# Binding a strand edge on a DUF4174 domain-containing protein

How does a small protein grip an exposed strand surrounded by charged side chains? This site on a DUF4174 domain-containing protein mixes arginines and lysines with nonpolar patches, and any polar group that a binder buries there must trade water for a new partner.

Target sequence: MTRVFSKFSGLLLAMALAAPAAAQEAQTTPEDPVVLGSIDANLNDFLWHKRPLVIFADSAEDPRFLQQMQYIEARLDDLAERDVVVLIDTDPASGSELREALRPRGFMLALISKDGTVILRKPSPWSVREISRTIDKQPLREQEIRDRRAAGQG

Starting minibinder, 76 residues: DEYIPMEALQTLPGGNTIRLAIYEKDGKLRARKTIRDPNKRVLEKKRLSFEEALEVAREHFPDDKEIIDFLEEQIQ

A model of the two together, with the target as the first chain:
């Protein structure tokens, strides 16, 4: 009987590699990936550190989904700079927590601020430039930019 | 139940937020403005005509071409 694994039984190996305590994984991983893919995520897991960009479609072959992913893959650095994580759900039958929270129909993108507020919902693909401009107008992003300038980092 | 195919939110001076939404109810598309204070309490929630919604979009969401083009098409 191992008391050590009782809390992590469902995602034990993933938790050990990407543990909630960053110290466990920080010694081996440089930066978090921007595209997290189709994970069983709760939006609350990102509060105050990431901006979820959630992409829904009825299938992975939806032309709007493919176009949106092309936009994303072409400008990952711009998204990473703004602490964006990309979450994907192309299976409407999955009943995912993202679908329960955001309730899409067909293709939809949603952008969530760090405080958990939905700041965009769109039925069409958006360029990363447009997404970035939306983020850059937010008061929290303006504060981040000021804080980075004061610290001498970008 | 309503469905929201598009919406946008902006923070106003003073910390209140304005949200413009296009939503579907009873098979018809409609527009709504919601204003909340910094504690997320609703200060105003008003159904708009598409002409009123276009005025809001132009004032507060001038870069949101998708919602502006949609509203212009509805008014034509």
């Amino acid at each position: 009987m191992t008391r050590v694994f009782s809390k992590f039984s469902g995602l034990l190996l993933a938790m050990a590699l990407a543990a909630p305590a960053a110290a466990q994984e920080a010694q081996t991983t440089p930066e978090d990936p921007v595209v997290l893919g189709s994970i069983d995520a709760n939006l609350n897991d990102f509060l105050w550190h990431k901006r979820p960009l959630v992409i829904f479609a009825d299938s992975a072959e939806d032309p709007r989904f493919l176009q949106q992913m092309q936009y994303i893959e072409a400008r990952l650095d711009d998204l990473a700079e703004r602490d964006v994580v990309v979450l994907i759900d192309t299976d409407p039958a999955s009943g995912s927590e993202l679908r329960e929270a955001l309730r899409p129909r067909g293709f939809m993108l949603a952008l969530i601020s760090k405080d958990g507020t939905v700041i965009l919902r769109k039925p069409s693909p958006w360029s990363v430039r447009e997404i970035s401009r939306t983020i850059d107008k937010q008061p929290l992003r303006e504060q981040e930019i000021r804080d980075r300038r004061a610290a001498g980092q970008g | 139940d309503e469905y929201i195919p598009m919406e946008a939110l902006q923070t106003l001076p003073g910390g209140n937020t304005i949200r413009l939404a296009i939503y579907e109810k009873d098979g018809k598309l409609r527009a709504r403005k919601t204003i909340r204070d910094p504690n997320k309490r609703v200060l105003e929630k008003k159904r708009l005509s598409f002409e009123e919604a276009l005025e809001v979009a132009r004032e507060h969401f001038p870069d949101d071409k998708e919602i502006i083009d949609f509203l212009e098409e509805q008014i034509q």

All structures and outcomes here are computed, and none has been tested in the laboratory. Each candidate carries one or more swaps and is compared with the parent, the best design up to that point.

## The binder's first strand

What does phenylalanine do in place of the binder's Tyr3? It is predicted to impair binding greatly. The tyrosine lies against the target's Pro104 and Arg105 and hydrogen-bonds to the Arg105 backbone, whereas the candidate has no reliable docked position. Phenylalanine lacks only the hydroxyl, which suggests that this polar tip matters.

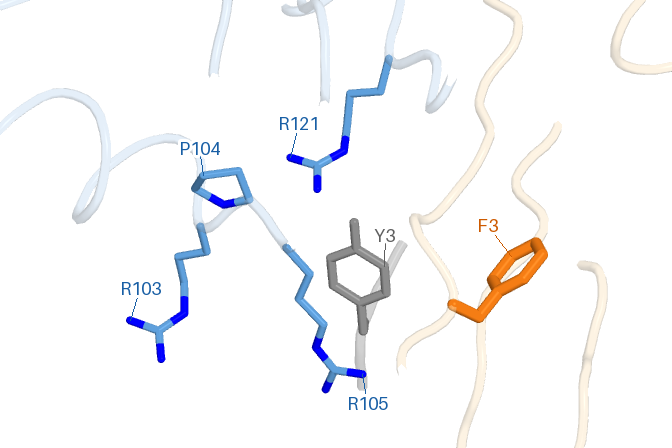
Phenylalanine (new, orange) in place of Tyr3 (old, gray), laid onto the parent's pose, with target residues Arg103, Pro104, Arg105 and Arg121 in blue. Only one of the repeated predictions is pictured each time, with dashes for its possible hydrogen bonds; some don't hold up in repeat predictions, and the text doesn't count them.

How about glutamate in place of Met6, together with glycine in place of Leu9? Predicted binding falls sharply, and the placement becomes uncertain. In the parent, Met6 rests on the target's Pro123, while Leu9 packs against the target's Ile119 and pairs with it backbone to backbone. Lost nonpolar contact or a floppier strand could be responsible, but the two swaps cannot be separated.

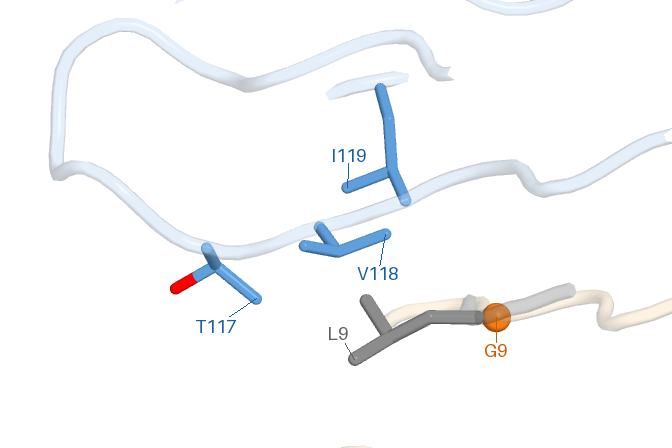
Glycine in place of Leu9, laid onto the parent's pose, near target Thr117, Val118 and Ile119.

And glutamate in place of Tyr3? This swap is predicted to impair binding. Glutamate still touches the target's Arg105 and forms a salt bridge with it, but gives up the Pro104 contact and the hydrogen bond to the Arg105 backbone. The charge pair apparently makes up only part of what tyrosine offers.

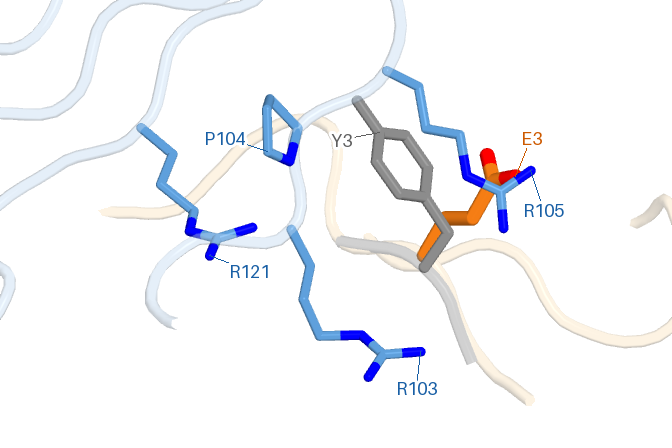
Glutamate in place of Tyr3, beside target Arg103, Pro104, Arg105 and Arg121.

## A binder loop and the surroundings of the first strand

What happens with lysine in place of Asn39, in a binder loop? The swap is predicted to improve binding, and this candidate becomes the parent. Neither side chain keeps a steady contact with the target, so the contacts do not explain the gain.

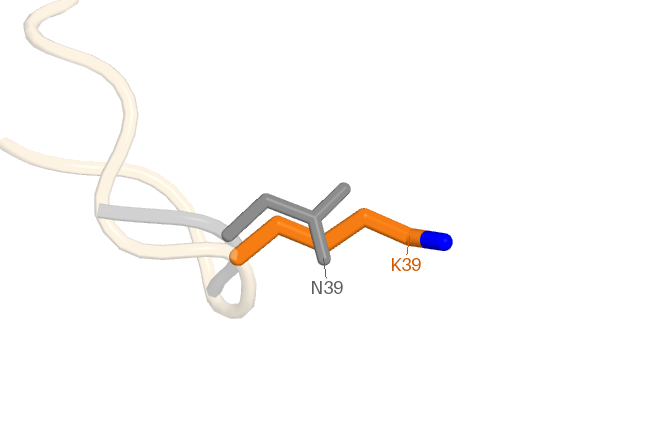
Lysine in place of Asn39, with no target residue close enough to be drawn.

Does arginine suit in place of Tyr3? Modelled binding is greatly impaired. In the current parent, tyrosine packs against the target's Arg105 and Met108. Arginine keeps only the Arg105 contact and brings like charges together, a probable source of repulsion. Elsewhere, the binder's Glu7 gains contact with the target's Leu120, while the binder's Asp1 loses its salt bridge to the target's Arg103.

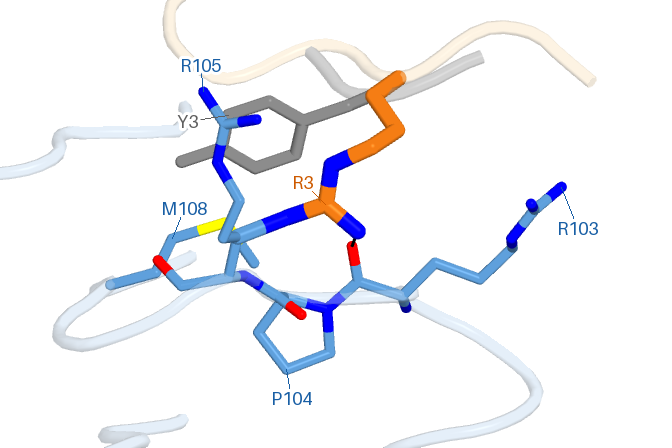
Arginine in place of Tyr3, near target Arg103, Pro104, Arg105 and Met108.

What of glutamate in place of Lys45, on the binder's fourth strand? A large loss of binding is predicted. Neither residue steadily touches the target, yet the binder shifts, parting its Asp1 from the target's Arg103 and its Tyr3 from the target's Met108. The charge reversal seems to act indirectly, by a route the contacts do not reveal.

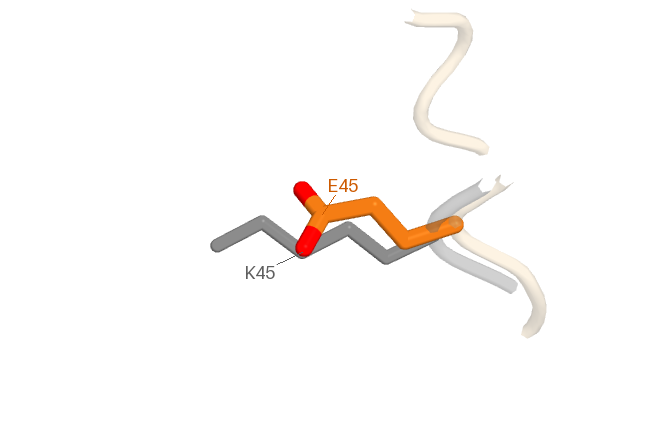
Glutamate in place of Lys45, with no target residue within drawing range.

How does aspartate fare in place of Tyr3? It is predicted to impair binding severely. Aspartate packs on the target's Arg105 and forms a salt bridge there, but loses tyrosine's contact with Met108. Taken together, the swaps at this position suggest that the site prefers a ring and a hydroxyl in combination.

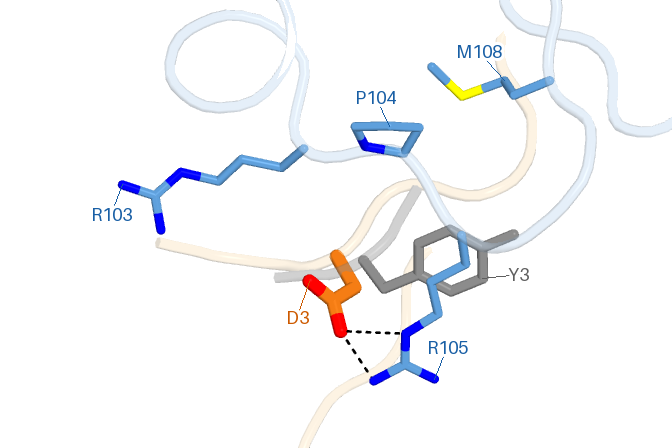
Aspartate in place of Tyr3, with target Arg103, Pro104, Arg105 and Met108.

## The binder's N-terminus and second helix

What follows from tryptophan in place of Asp1, along with leucine in place of Glu66? The pair is expected to impair binding greatly, and no dependable complex emerges. The parent's Asp1 forms a salt bridge with the target's Arg103, and its helical Glu66 packs on the target's Pro123 and hydrogen-bonds to Ser124 and Trp126. Neither replacement can accept hydrogen bonds as a carboxylate does, though either swap might account for the loss.

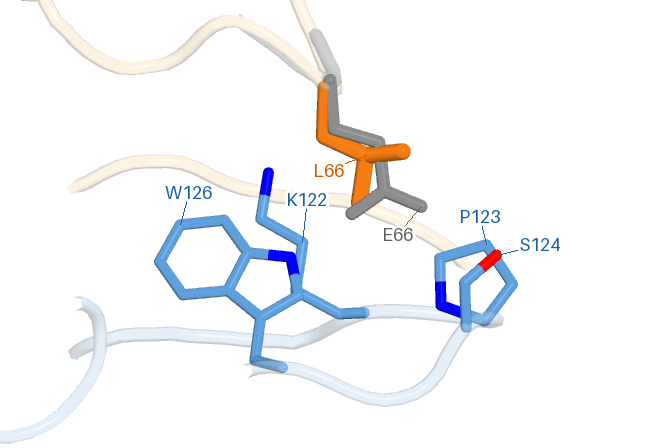
Leucine in place of Glu66, laid onto the parent's pose, beside target Lys122, Pro123, Ser124 and Trp126.

## Along the paired strands

What is the effect of glycine in place of Glu7? Binding is predicted to be far weaker, with no trustworthy placement. The binder's Glu7 pairs its backbone with that of the target's Arg121, and also packs against that arginine and forms a salt bridge with it. Glycine removes the side chain and may loosen the strand.

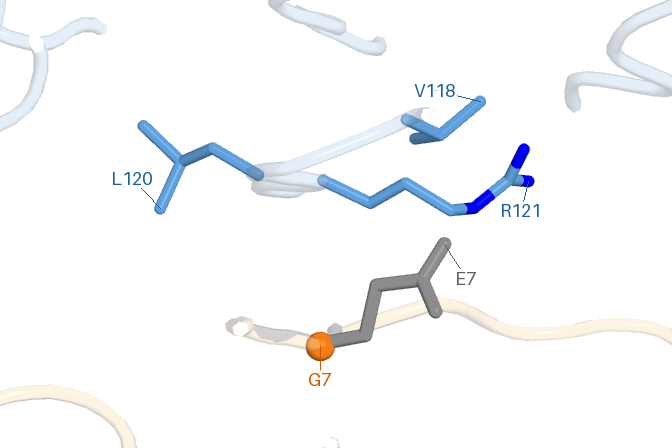
Glycine in place of Glu7, near target Val118, Leu120 and Arg121.

Consider leucine in place of Met6 with arginine in place of Glu7: what results? Computed binding is badly impaired, and the docking is again uncertain. Leucine changes the shape that meets the target's Pro123, and arginine would put a positive charge beside the target's Arg121. Repulsion is plausible, but neither swap is tested alone.

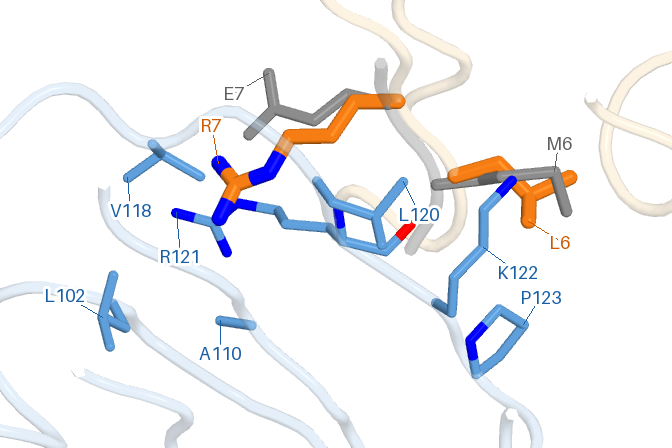
Arginine in place of Glu7 and leucine in place of Met6, laid onto the parent's pose, among target residues including Leu120, Arg121 and Pro123.

What about threonine in place of Ala8, combined with glutamate in place of Arg47? This candidate is predicted to improve binding greatly and takes over as the parent. Binder position 8 only grazes the target's Ile119 and Leu120, before and after, and position 47 on the fourth strand has no steady target contact either way. The binder's Ile4 gains a backbone hydrogen bond to the target's Arg121, while its Asp1 lets go of the target's Arg103. Threonine's preference for strands may help, as may the added negative charge near a basic site, but neither swap can take the credit alone.

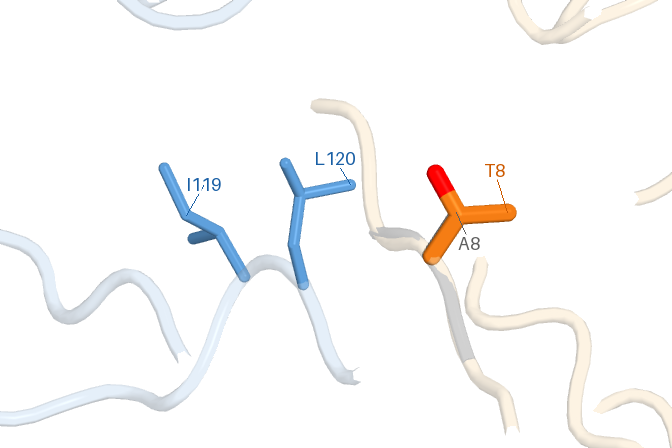
Threonine in place of Ala8, next to target Ile119 and Leu120.

What comes of alanine in place of Ile4, plus lysine in place of Arg19? The prediction is greatly impaired binding, without a settled pose. In the parent, Ile4 packs on the target's Arg121 and makes a backbone hydrogen bond to it, while Arg19, on the second strand, hydrogen-bonds to the backbone of the target's Val118. Alanine offers less surface and lysine has a shorter reach, so either could contribute.

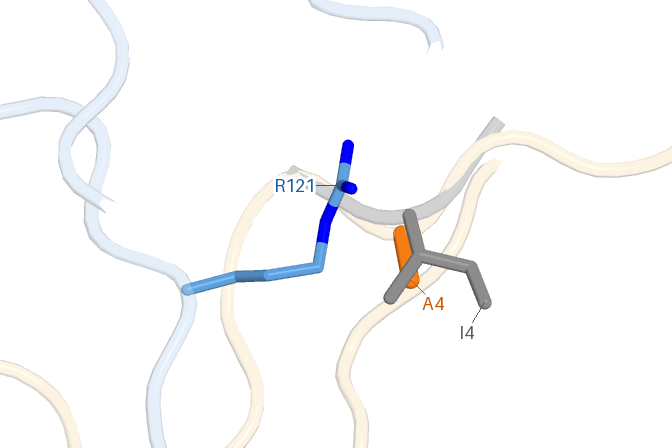
Alanine in place of Ile4, laid onto the parent's pose, beside target Arg121.

How does aspartate perform in place of Glu7? It is predicted to impair binding sharply, leaving the binder's position in doubt. In this parent, Glu7 pairs backbones with the target's Arg121 and packs against it. Aspartate keeps the charge but is shorter and, like glycine, less suited to strands, so length and backbone preference probably matter here.

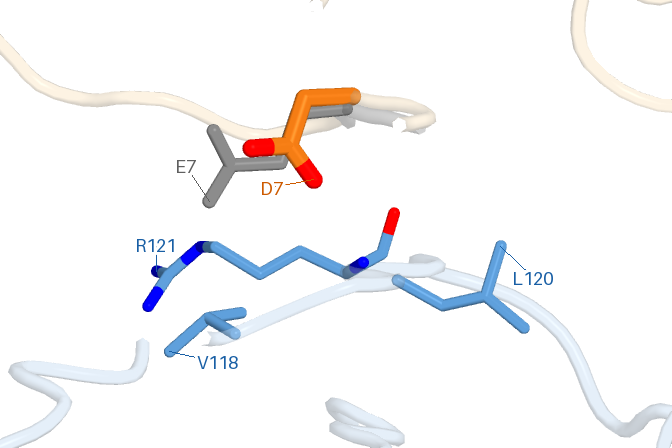
Aspartate in place of Glu7, laid onto the parent's pose, near target Val118, Leu120 and Arg121.

## Around the target's helix and proline loop

What does tyrosine bring in place of Asp63, in a binder loop? Predicted binding drops steeply, and no convincing pose is found. Asp63 forms a salt bridge with Lys137 on the target's helix. A bulky neutral ring cannot supply that charge pair and may crowd the site.

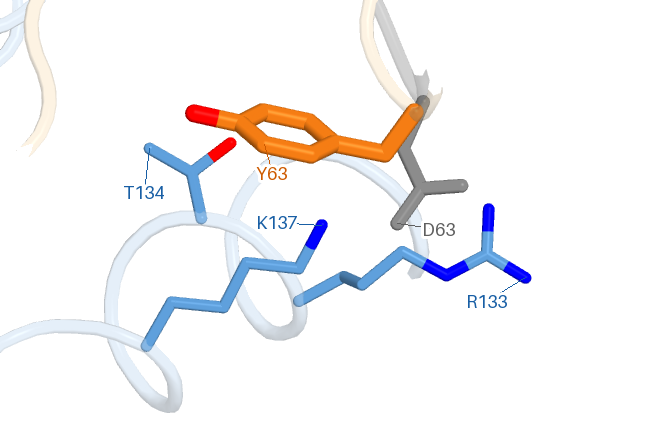
Tyrosine in place of Asp63, laid onto the parent's pose, by target Arg133, Thr134 and Lys137.

And leucine in place of Pro5, on the binder's first strand? It is predicted to improve binding, making this candidate the parent. Proline only brushes the target's Met108, Arg121, Lys122 and Pro123, whereas leucine packs against Pro123, a nonpolar fit that may explain the gain. The binder's Tyr3 also gains a hydrogen bond to the target's Arg121 while leaving Met108, and the binder's Glu66 stops packing on Pro123.

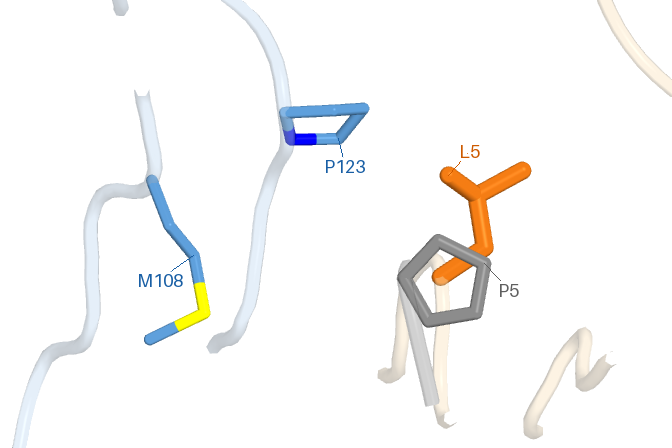
Leucine in place of Pro5, with target Met108 and Pro123.

What happens with isoleucine in place of Leu5 and arginine in place of Asp64? Together they are predicted to impair binding heavily, and the complex cannot be placed with confidence. The parent's Leu5 rests on the target's Pro123, and its Asp64 forms a salt bridge with the target's Lys122 and packs on Trp126. Arginine would set like charges together and isoleucine branches closer to the backbone, but their separate effects are unknown.

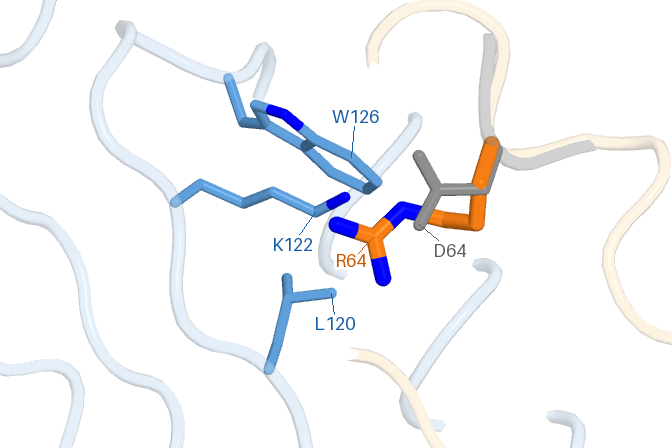
Arginine in place of Asp64, laid onto the parent's pose, near target Leu120, Lys122 and Trp126.

## What this target wants

The best design carries forward Leu5, Thr8, Lys39 and Glu47. It is predicted to bind far better than the starting design, with a confidently modelled interface.

Its sequence: DEYILMETLQTLPGGNTIRLAIYEKDGKLRARKTIRDPKKRVLEKKELSFEEALEVAREHFPDDKEIIDFLEEQIQ

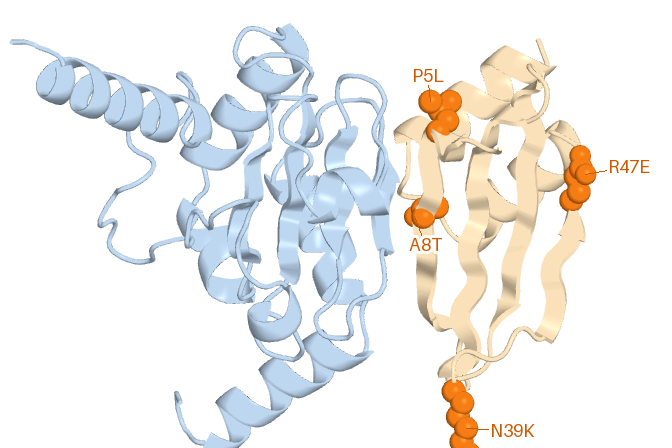
The whole final complex, with the target pale blue, the binder pale orange and the side chains that differ from the start as orange spheres.

The predictions favor a binder strand paired with the target's Ile119 and Arg121 through Leu9, Glu7 and Ile4. Along that strand they favor tyrosine at position 3, bonding to the target's Arg105 and Arg121, the full length of glutamate at 7, and nonpolar Leu5 and Met6 against the target's Pro123.

Around it, the favored design matches charges: binder Glu24, Asp63 and Asp64 meet target Arg105, Lys137 and Lys122, respectively, and binder Lys40 meets target Asp115. The binder's Arg19 hydrogen-bonds to the target's Val118 backbone, and its Glu66 to Ser124 and Trp126. Of these surrounding contacts, only that of Asp63 is probed by a single swap.

The predictions argue against glycine or aspartate at position 7, positive charges facing the target's basic residues, and trading Tyr3 for a salt bridge. They also discourage adding negative charge indiscriminately, since glutamate at 45 is predicted to impair binding greatly even without steady contact with the target.